# Shaping a minibinder against PilZ

The target is PilZ, a pilus assembly protein from Gammaproteobacteria, and the sequence used here may be a single domain of it. Its binding site combines largely hydrophobic strand residues with loops that offer aromatic rings, charged side chains and exposed backbone.

Target sequence: MNNLYSRTWDEKRDFIRMRVDTEITLAVDNSDIKVNGYCRDLSGAGMLIEVEEELTAGATCRTSLPSSNDAFPALDATVKVLRCTQVDENTFQVGAEIVEIAS

The starting design, a helical minibinder of 79 residues: SFKEASDEVLKFLDKVIKDLGSPIIKTYRHMFIIAVGNPKEYREYFYYFFDDLLNELKGTKYEKELKRLKKKFLKALNQ

Predicted starting complex, target first:
Amino acid sequence: MNNLYSRTWDEKRDFIRMRVDTEITLAVDNSDIKVNGYCRDLSGAGMLIEVEEELTAGATCRTSLPSSNDAFPALDATVKVLRCTQVDENTFQVGAEIVEIAS
Amino acid sequence: SFKEASDEVLKFLDKVIKDLGSPIIKTYRHMFIIAVGNPKEYREYFYYFFDDLLNELKGTKYEKELKRLKKKFLKALNQ
Repeated sequence: MNNLYSRTWDEKRDFIRMRVDTEITLAVDNSDIKVNGYCRDLSGAGMLIEVEEELTAGATCRTSLPSSNDAFPALDATVKVLRCTQVDENTFQVGAEIVEIAS
Repeated sequence: SFKEASDEVLKFLDKVIKDLGSPIIKTYRHMFIIAVGNPKEYREYFYYFFDDLLNELKGTKYEKELKRLKKKFLKALNQ
């Protein structure tokens, strides 16, 4: 169950994933839905996220990923939910593609 | 020093982002900032970081400077 969608993906390119374990909030586009969660892994093209409620595959969300350094702003990203899998009673793992980054 | 080497990498990434606007490079910059904040934990990550970044910038005018920055940074990391 690992269908990462990426228009830049091919068999020659694989992005290293970095465990970051950073608290985040996701604002679901075109709704009033905001969810709290954690970004577990960050890569050049995506995020592995844990949230408290199910998100729909195909949904886009805005999120802000802080750094460990107050001198640098958070990474403000728009992500697309590629898959959402329930892993515990109130915990969902979300594989998300980064589709846009604001500077 | 490690801080000097880190700052040089960040300044380089800022230049690349300004010139190219690449979302992938923006993400790498953020990952680097996290990693230099805890270099003991992220020690192995730095090697993969430079390899991935070199692949992104292969054949561009930035490749040569990035190779030099990699050498300087990894030397400082291993002091």

All structures and binding changes here are computed predictions, not measurements. Each round mutates the baseline, meaning the best binder so far, and its mutations carry forward only if predicted binding improves.

## The central helix and its neighbor

Round 1 changes the binder by Y42S and Y45L. Y42, in a loop, rests on target M18 and hydrogen-bonds to the backbone of target R19, while Y45 in helix 3 covers target I16 and M18. Predicted binding is impaired. L45 keeps its partners and adds target Y5, but S42 trades its own for Y5. Losing that loop attachment may be the cost.

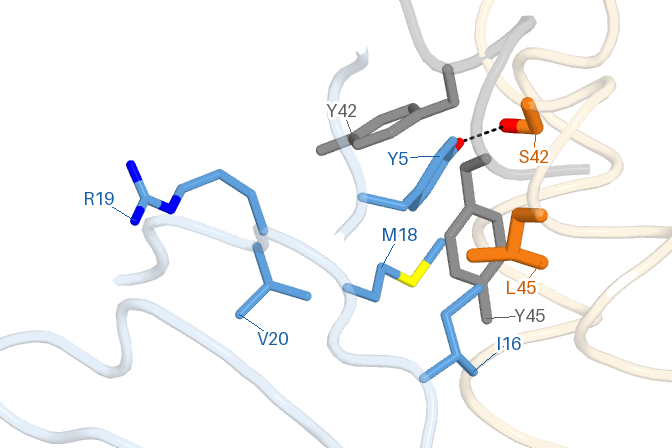
Y42S and Y45L near target Y5, I16, M18 and R19, with old side chains gray, new ones orange and target residues blue. Each close-up shows one of several predicted models, with close polar atoms joined by dashes; the description keeps to bonds found in a majority of the models.

Round 2 tries H30N and Y48M. H30, in the central helix 2, nestles among target L65, S67, A74 and L75 and hydrogen-bonds to the L65 backbone; Y48 touches target I16. Predicted affinity worsens. M48 still meets I16, but the binder shifts and N30 touches only target I101. Asparagine probably cannot replace the histidine ring's combination of packing and hydrogen bonding.

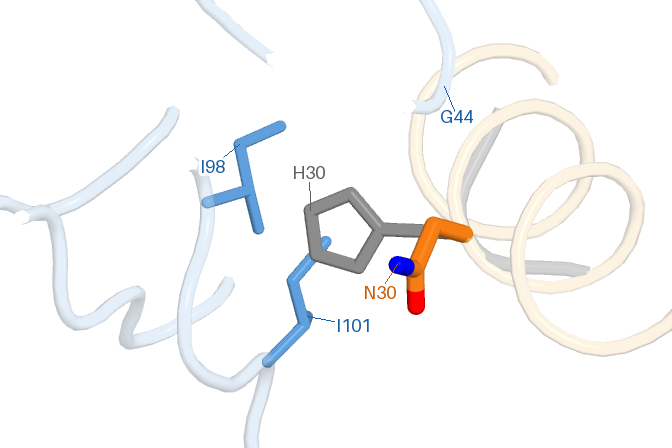
H30N near target G44, I98 and I101, with the old binder laid onto the new pose.

Round 3 pairs I24L with I33Q, replacing isoleucines that lie against target F15 and F72, respectively. Versus the baseline, this design is predicted to bind worse. L24 keeps F15 and adds target G44, but the binder moves, Q33 meets target P73 instead, and binder L10 also leaves F72. Polar glutamine may be a poor partner for that ring.

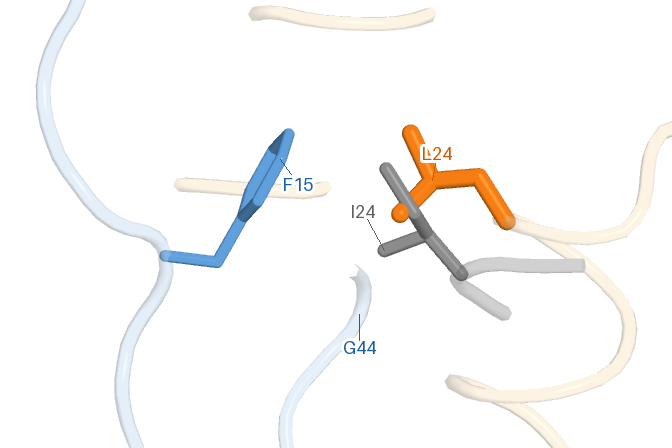
I24L beside target F15 and G44.

Round 4 introduces Y48F where the binder's tyrosine leans on target I16. The modelled complex is about as tight as before, so Y48 stays. Phenylalanine makes the same contact, suggesting that the hydroxyl contributes little.

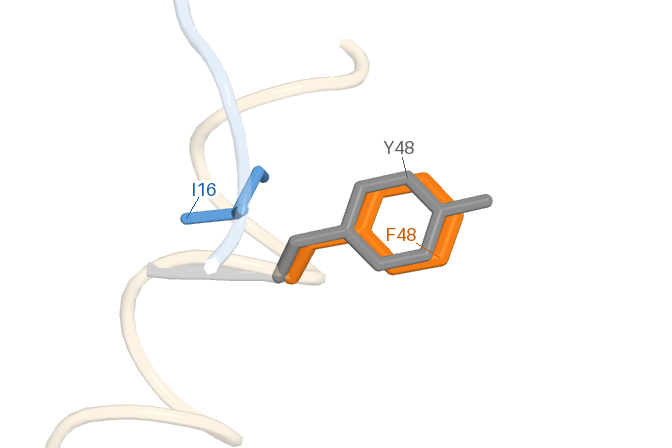
Y48F beside target I16.

## The rim of the interface

Round 5 brings P23V, N38R and Y42R. P23 grazes target I101, N38 has no lasting contact, and Y42 holds target M18 and R19. The predicted hold is tighter, and all three mutations enter the baseline. V23 settles against target I98 and I101, R42 preserves the tyrosine's contacts, and R38 remains unengaged. Valine's branched side chain plausibly suits this hydrophobic strand, though its contribution is not isolated.

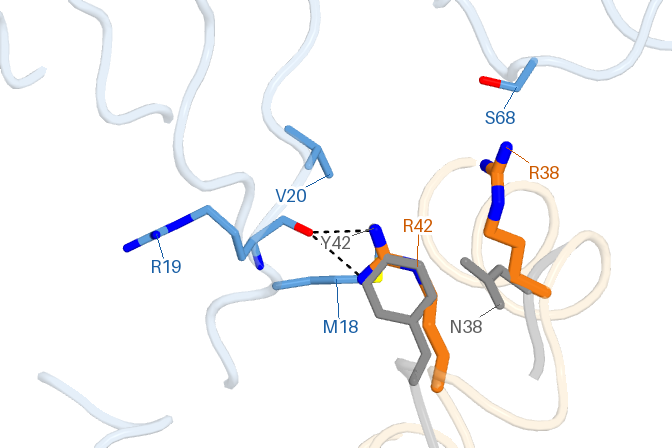
Y42R and N38R near target M18, R19, V20 and S68.

Round 6 makes D19E in helix 1 and F46L in helix 3, where neither original residue steadily touches PilZ. On this prediction, binding would be stronger, and both are kept. The new residues also stay off the target, but binder R38 now reaches target M18 and the R19 backbone. Meanwhile, binder R42 leaves M18, I24 leaves target F15, and K26 loses its hydrogen bond to target I101. These exchanges do not clearly explain the gain.

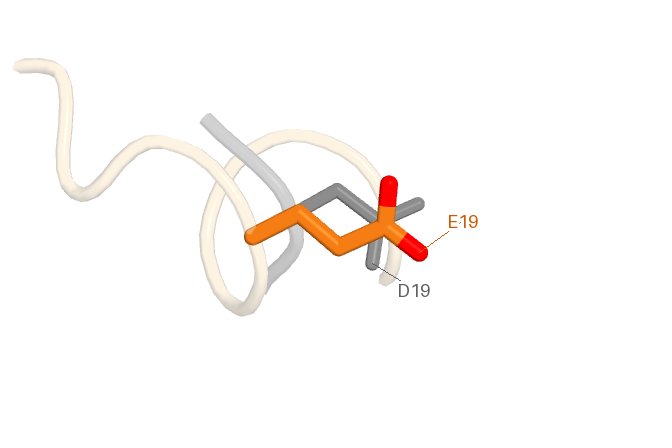
D19E, with no target residue close enough to be drawn.

## Around target M18 and F15

Round 7 changes the binder by I34W and A35L. I34 sits against target M18 and S67, while A35 just brushes M18. Predicted binding is severely impaired. W34 adds target V20 and S68, and L35 presses on M18, but binder H30 and R38 lose their hydrogen bonds to target L65 and R19. The added bulk probably displaces these neighbors.

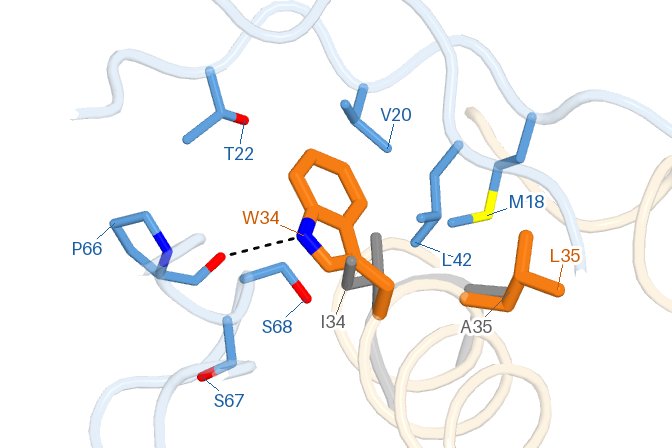
I34W and A35L among target M18, V20, S67 and S68.

Round 8 tries Y28M, replacing a ring that lies against target G44. Predicted affinity improves, and M28 joins the baseline. Methionine only skims G44, yet binder I24 and E56 now meet target F15, and H30 rests against target L65. A slimmer, flexible side chain may let the surrounding surfaces seat better.

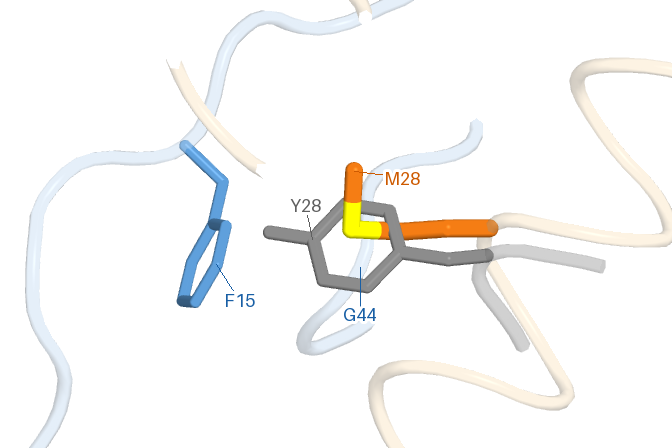
Y28M near target F15 and G44.

Round 9 combines A35M, D52T and N55D. A35 grazes target M18, D52 contacts target F15 and I16 and hydrogen-bonds to the I16 backbone, and N55 touches target R13. Versus the baseline, the variant is predicted to bind far worse. M35 presses against M18, T52 retains only F15, and D55 loses touch with PilZ. Both crowding at position 35 and a loosened helix 3 could contribute.

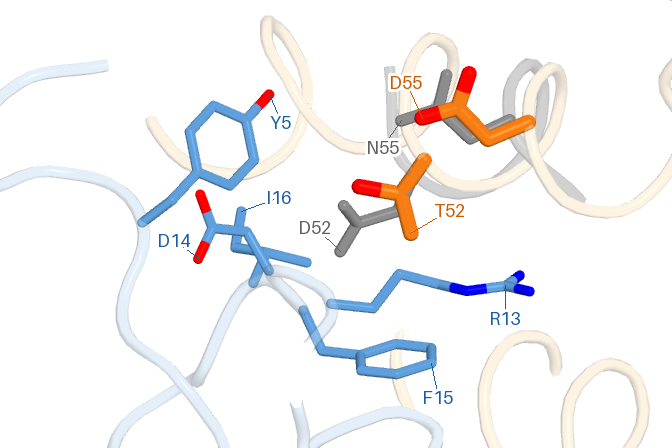
D52T and N55D near target R13, D14, F15 and I16.

Round 10 introduces A35M alone, at that same glancing contact with target M18. The modelled complex is weaker. Methionine makes fuller contact with M18, but perhaps in a space better suited to alanine. The drop is smaller than in round 9, suggesting that D52T, N55D or both added to that loss.

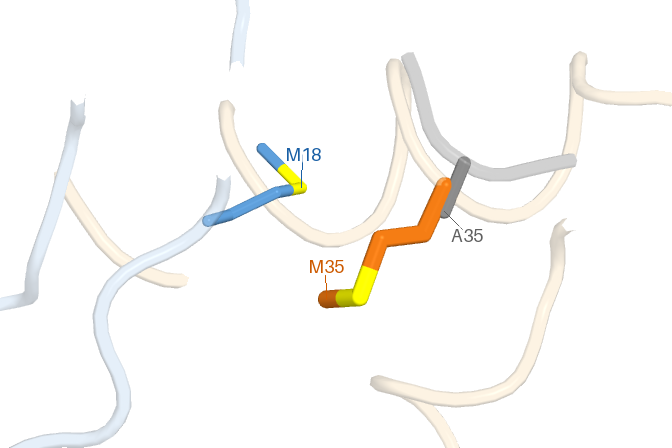
A35M beside target M18.

## The flanking loops and the hydrophobic strand

Round 11 brings R29N and E56Y. R29 lies along target F72, while E56 forms a salt bridge with target R13 and touches F15. The predicted hold is much looser. N29 has no stable partner, and Y56 keeps F15 without the charge pairing. The binder shifts, pulling its L10 off F72 and its H30 off target L65. Weakening two separate attachments probably unsettles the whole interface.

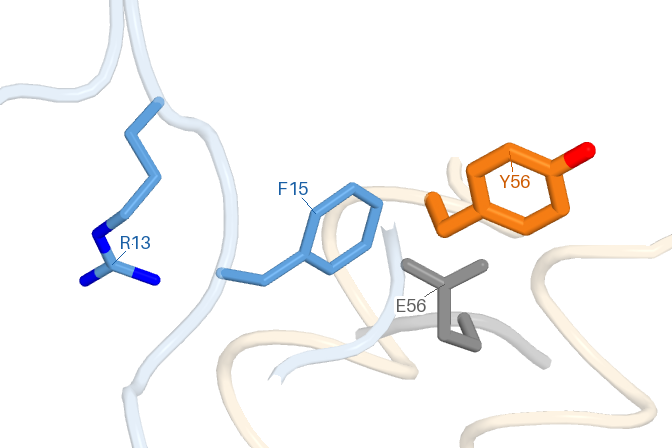
E56Y beside target R13 and F15.

Round 12 makes V23M where valine meets target I98 and I101. On this prediction, binding would be about the same, so V23 stays. Methionine also reaches target V99 and E100, but covering the isoleucines appears to be enough.

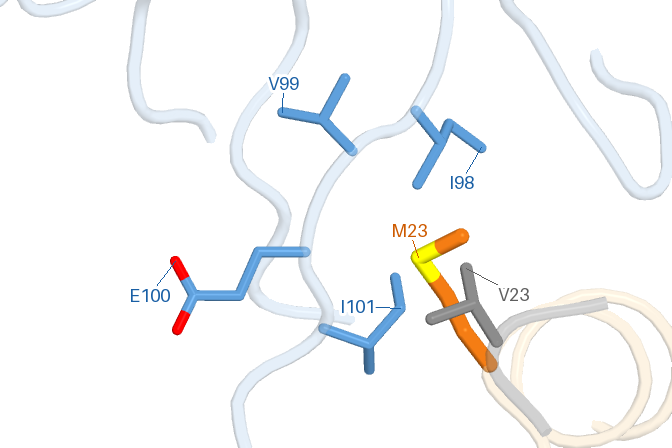
V23M along target I98, V99, E100 and I101.

Round 13 changes the binder by K26H and D52M. K26 leans on target I101, and D52 holds target F15 and I16. Predicted binding suffers. Both replacements keep those partners, but methionine cannot reproduce aspartate's hydrogen bond to the I16 backbone, a plausible cost. Binder R42 also takes over from R38 at target M18 and R19, which leaves the cause uncertain.

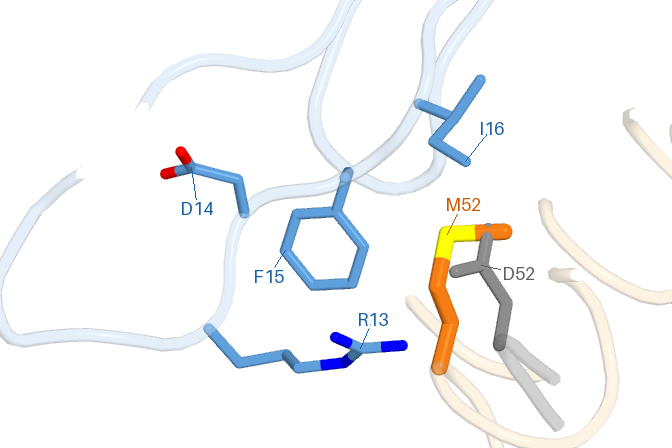
D52M near target R13, D14, F15 and I16.

Round 14 tries I24V, trimming a side chain that touches target F15 and G44. Predicted affinity is roughly maintained, and the baseline keeps I24. Valine reaches the same partners, so isoleucine's extra carbon seems dispensable.

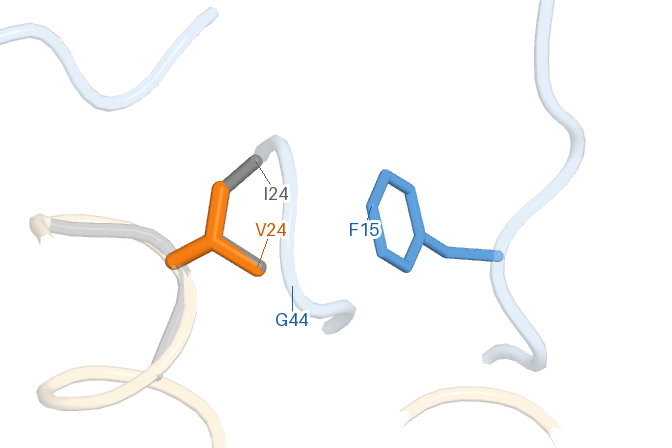
I24V beside target F15 and G44.

## The middle of the site and the adjoining loop

Round 15 combines T27Y, I33Y and E56Q. T27 fits against target L42, G44 and I98, I33 meets target F72, and E56 pairs with target R13. Versus the baseline, this design is expected to bind far worse. Y27 spreads across more surface and hydrogen-bonds to the backbone of target S43 and G46. However, Y33 moves to target P73, binder L10 leaves F72, and neutral Q56 loses the salt bridge. Those losses may outweigh the new contacts, or the large ring at 27 may itself wedge the helix out of place.

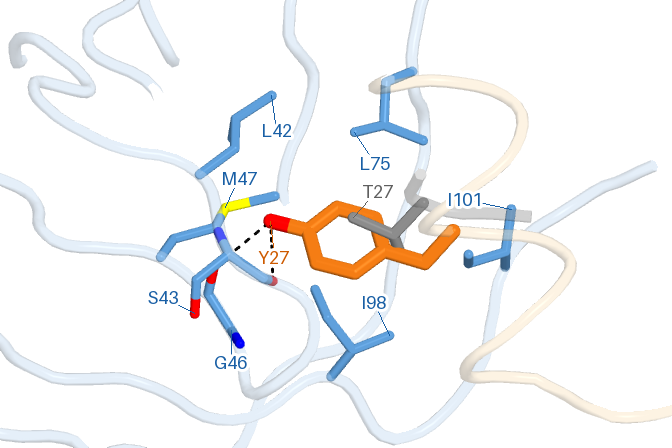
T27Y among target L42, S43, G46, L75, I98 and I101.

Round 16 introduces A35S and R38Y. A35 brushes target M18, while R38 lies against it and hydrogen-bonds to the target's R19 backbone. The modelled complex is much weaker. S35 still only grazes M18, and Y38 keeps just a faint contact with R19. Farther away, binder L10 leaves target F72 and T27 leaves target L42. Losing arginine's long, flexible reach is a likely factor, though serine may share the blame.

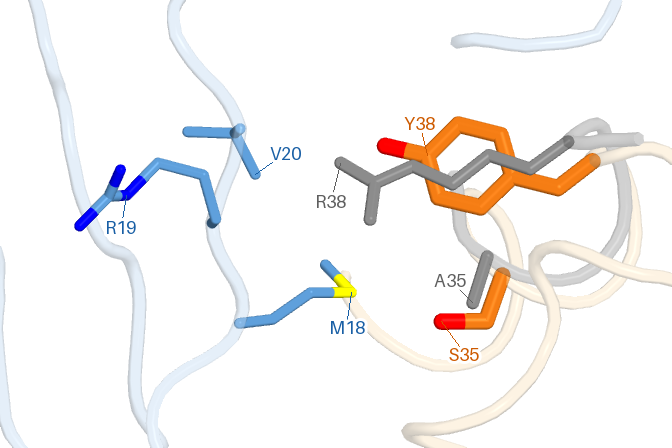
R38Y and A35S near target M18, R19 and V20.

Round 17 brings Y45N and D52E. Y45 covers target I16 and M18, and D52 engages target F15 and I16. The predicted hold is looser. E52 preserves aspartate's contacts, including the backbone hydrogen bond, whereas N45 keeps M18 but loses I16. That points tentatively to a small polar residue failing to cover a hydrophobic patch.

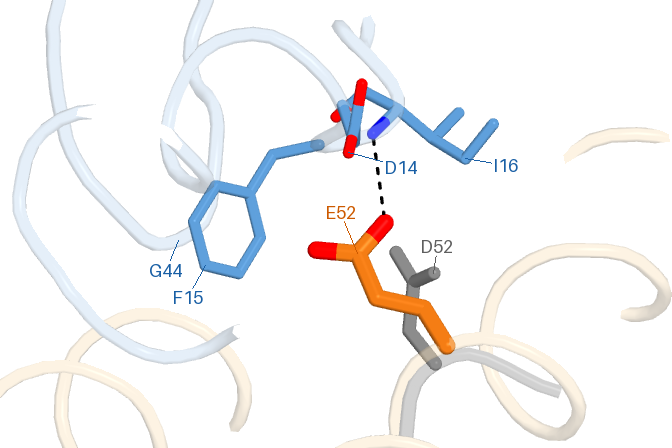
D52E near target D14, F15, I16 and G44.

## The whole interface

The best design is the baseline set in round 8, carrying D19E, P23V, Y28M, N38R, Y42R and F46L. It is predicted to bind far better than the start, and its interface is modelled with confidence.

Final sequence: SFKEASDEVLKFLDKVIKELGSVIIKTMRHMFIIAVGRPKERREYLYYFFDDLLNELKGTKYEKELKRLKKKFLKALNQ

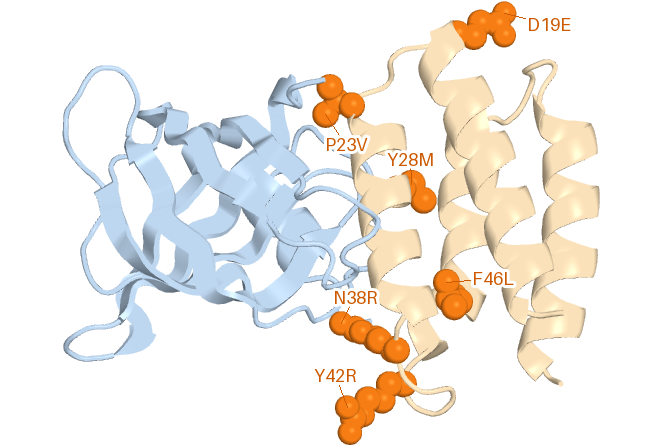
The final complex, with the target pale blue, the binder pale orange and side chains that differ from the start as orange spheres.

The predictions favor a binder whose helix 2 lays modestly sized side chains against PilZ. Valine or methionine at 23 covers target I98 and I101, and isoleucine or valine at 24 meets target F15. Binder T27, M31 and I34 span the patch around target L42 and M18, while methionine fares better than tyrosine at 28. Histidine at 30 combines packing with hydrogen bonds to the backbone of target L65 and P66. Binder L10, R29 and I33 surround target F72, an arrangement disrupted in several designs with weaker predicted binding.

Along the target loop from R13 to R19, the favored binder offers arginine at 38 and aspartate at 52 for backbone hydrogen bonds, aromatic rings at 45 and 48 over target I16, and glutamate at 56 opposite target R13. Many of these preferences are inferred from combined mutations. The predictions argue against added bulk around binder positions 34 and 35, small polar replacements at hydrophobic contacts, and giving up an established hydrogen bond or salt bridge for more contact surface.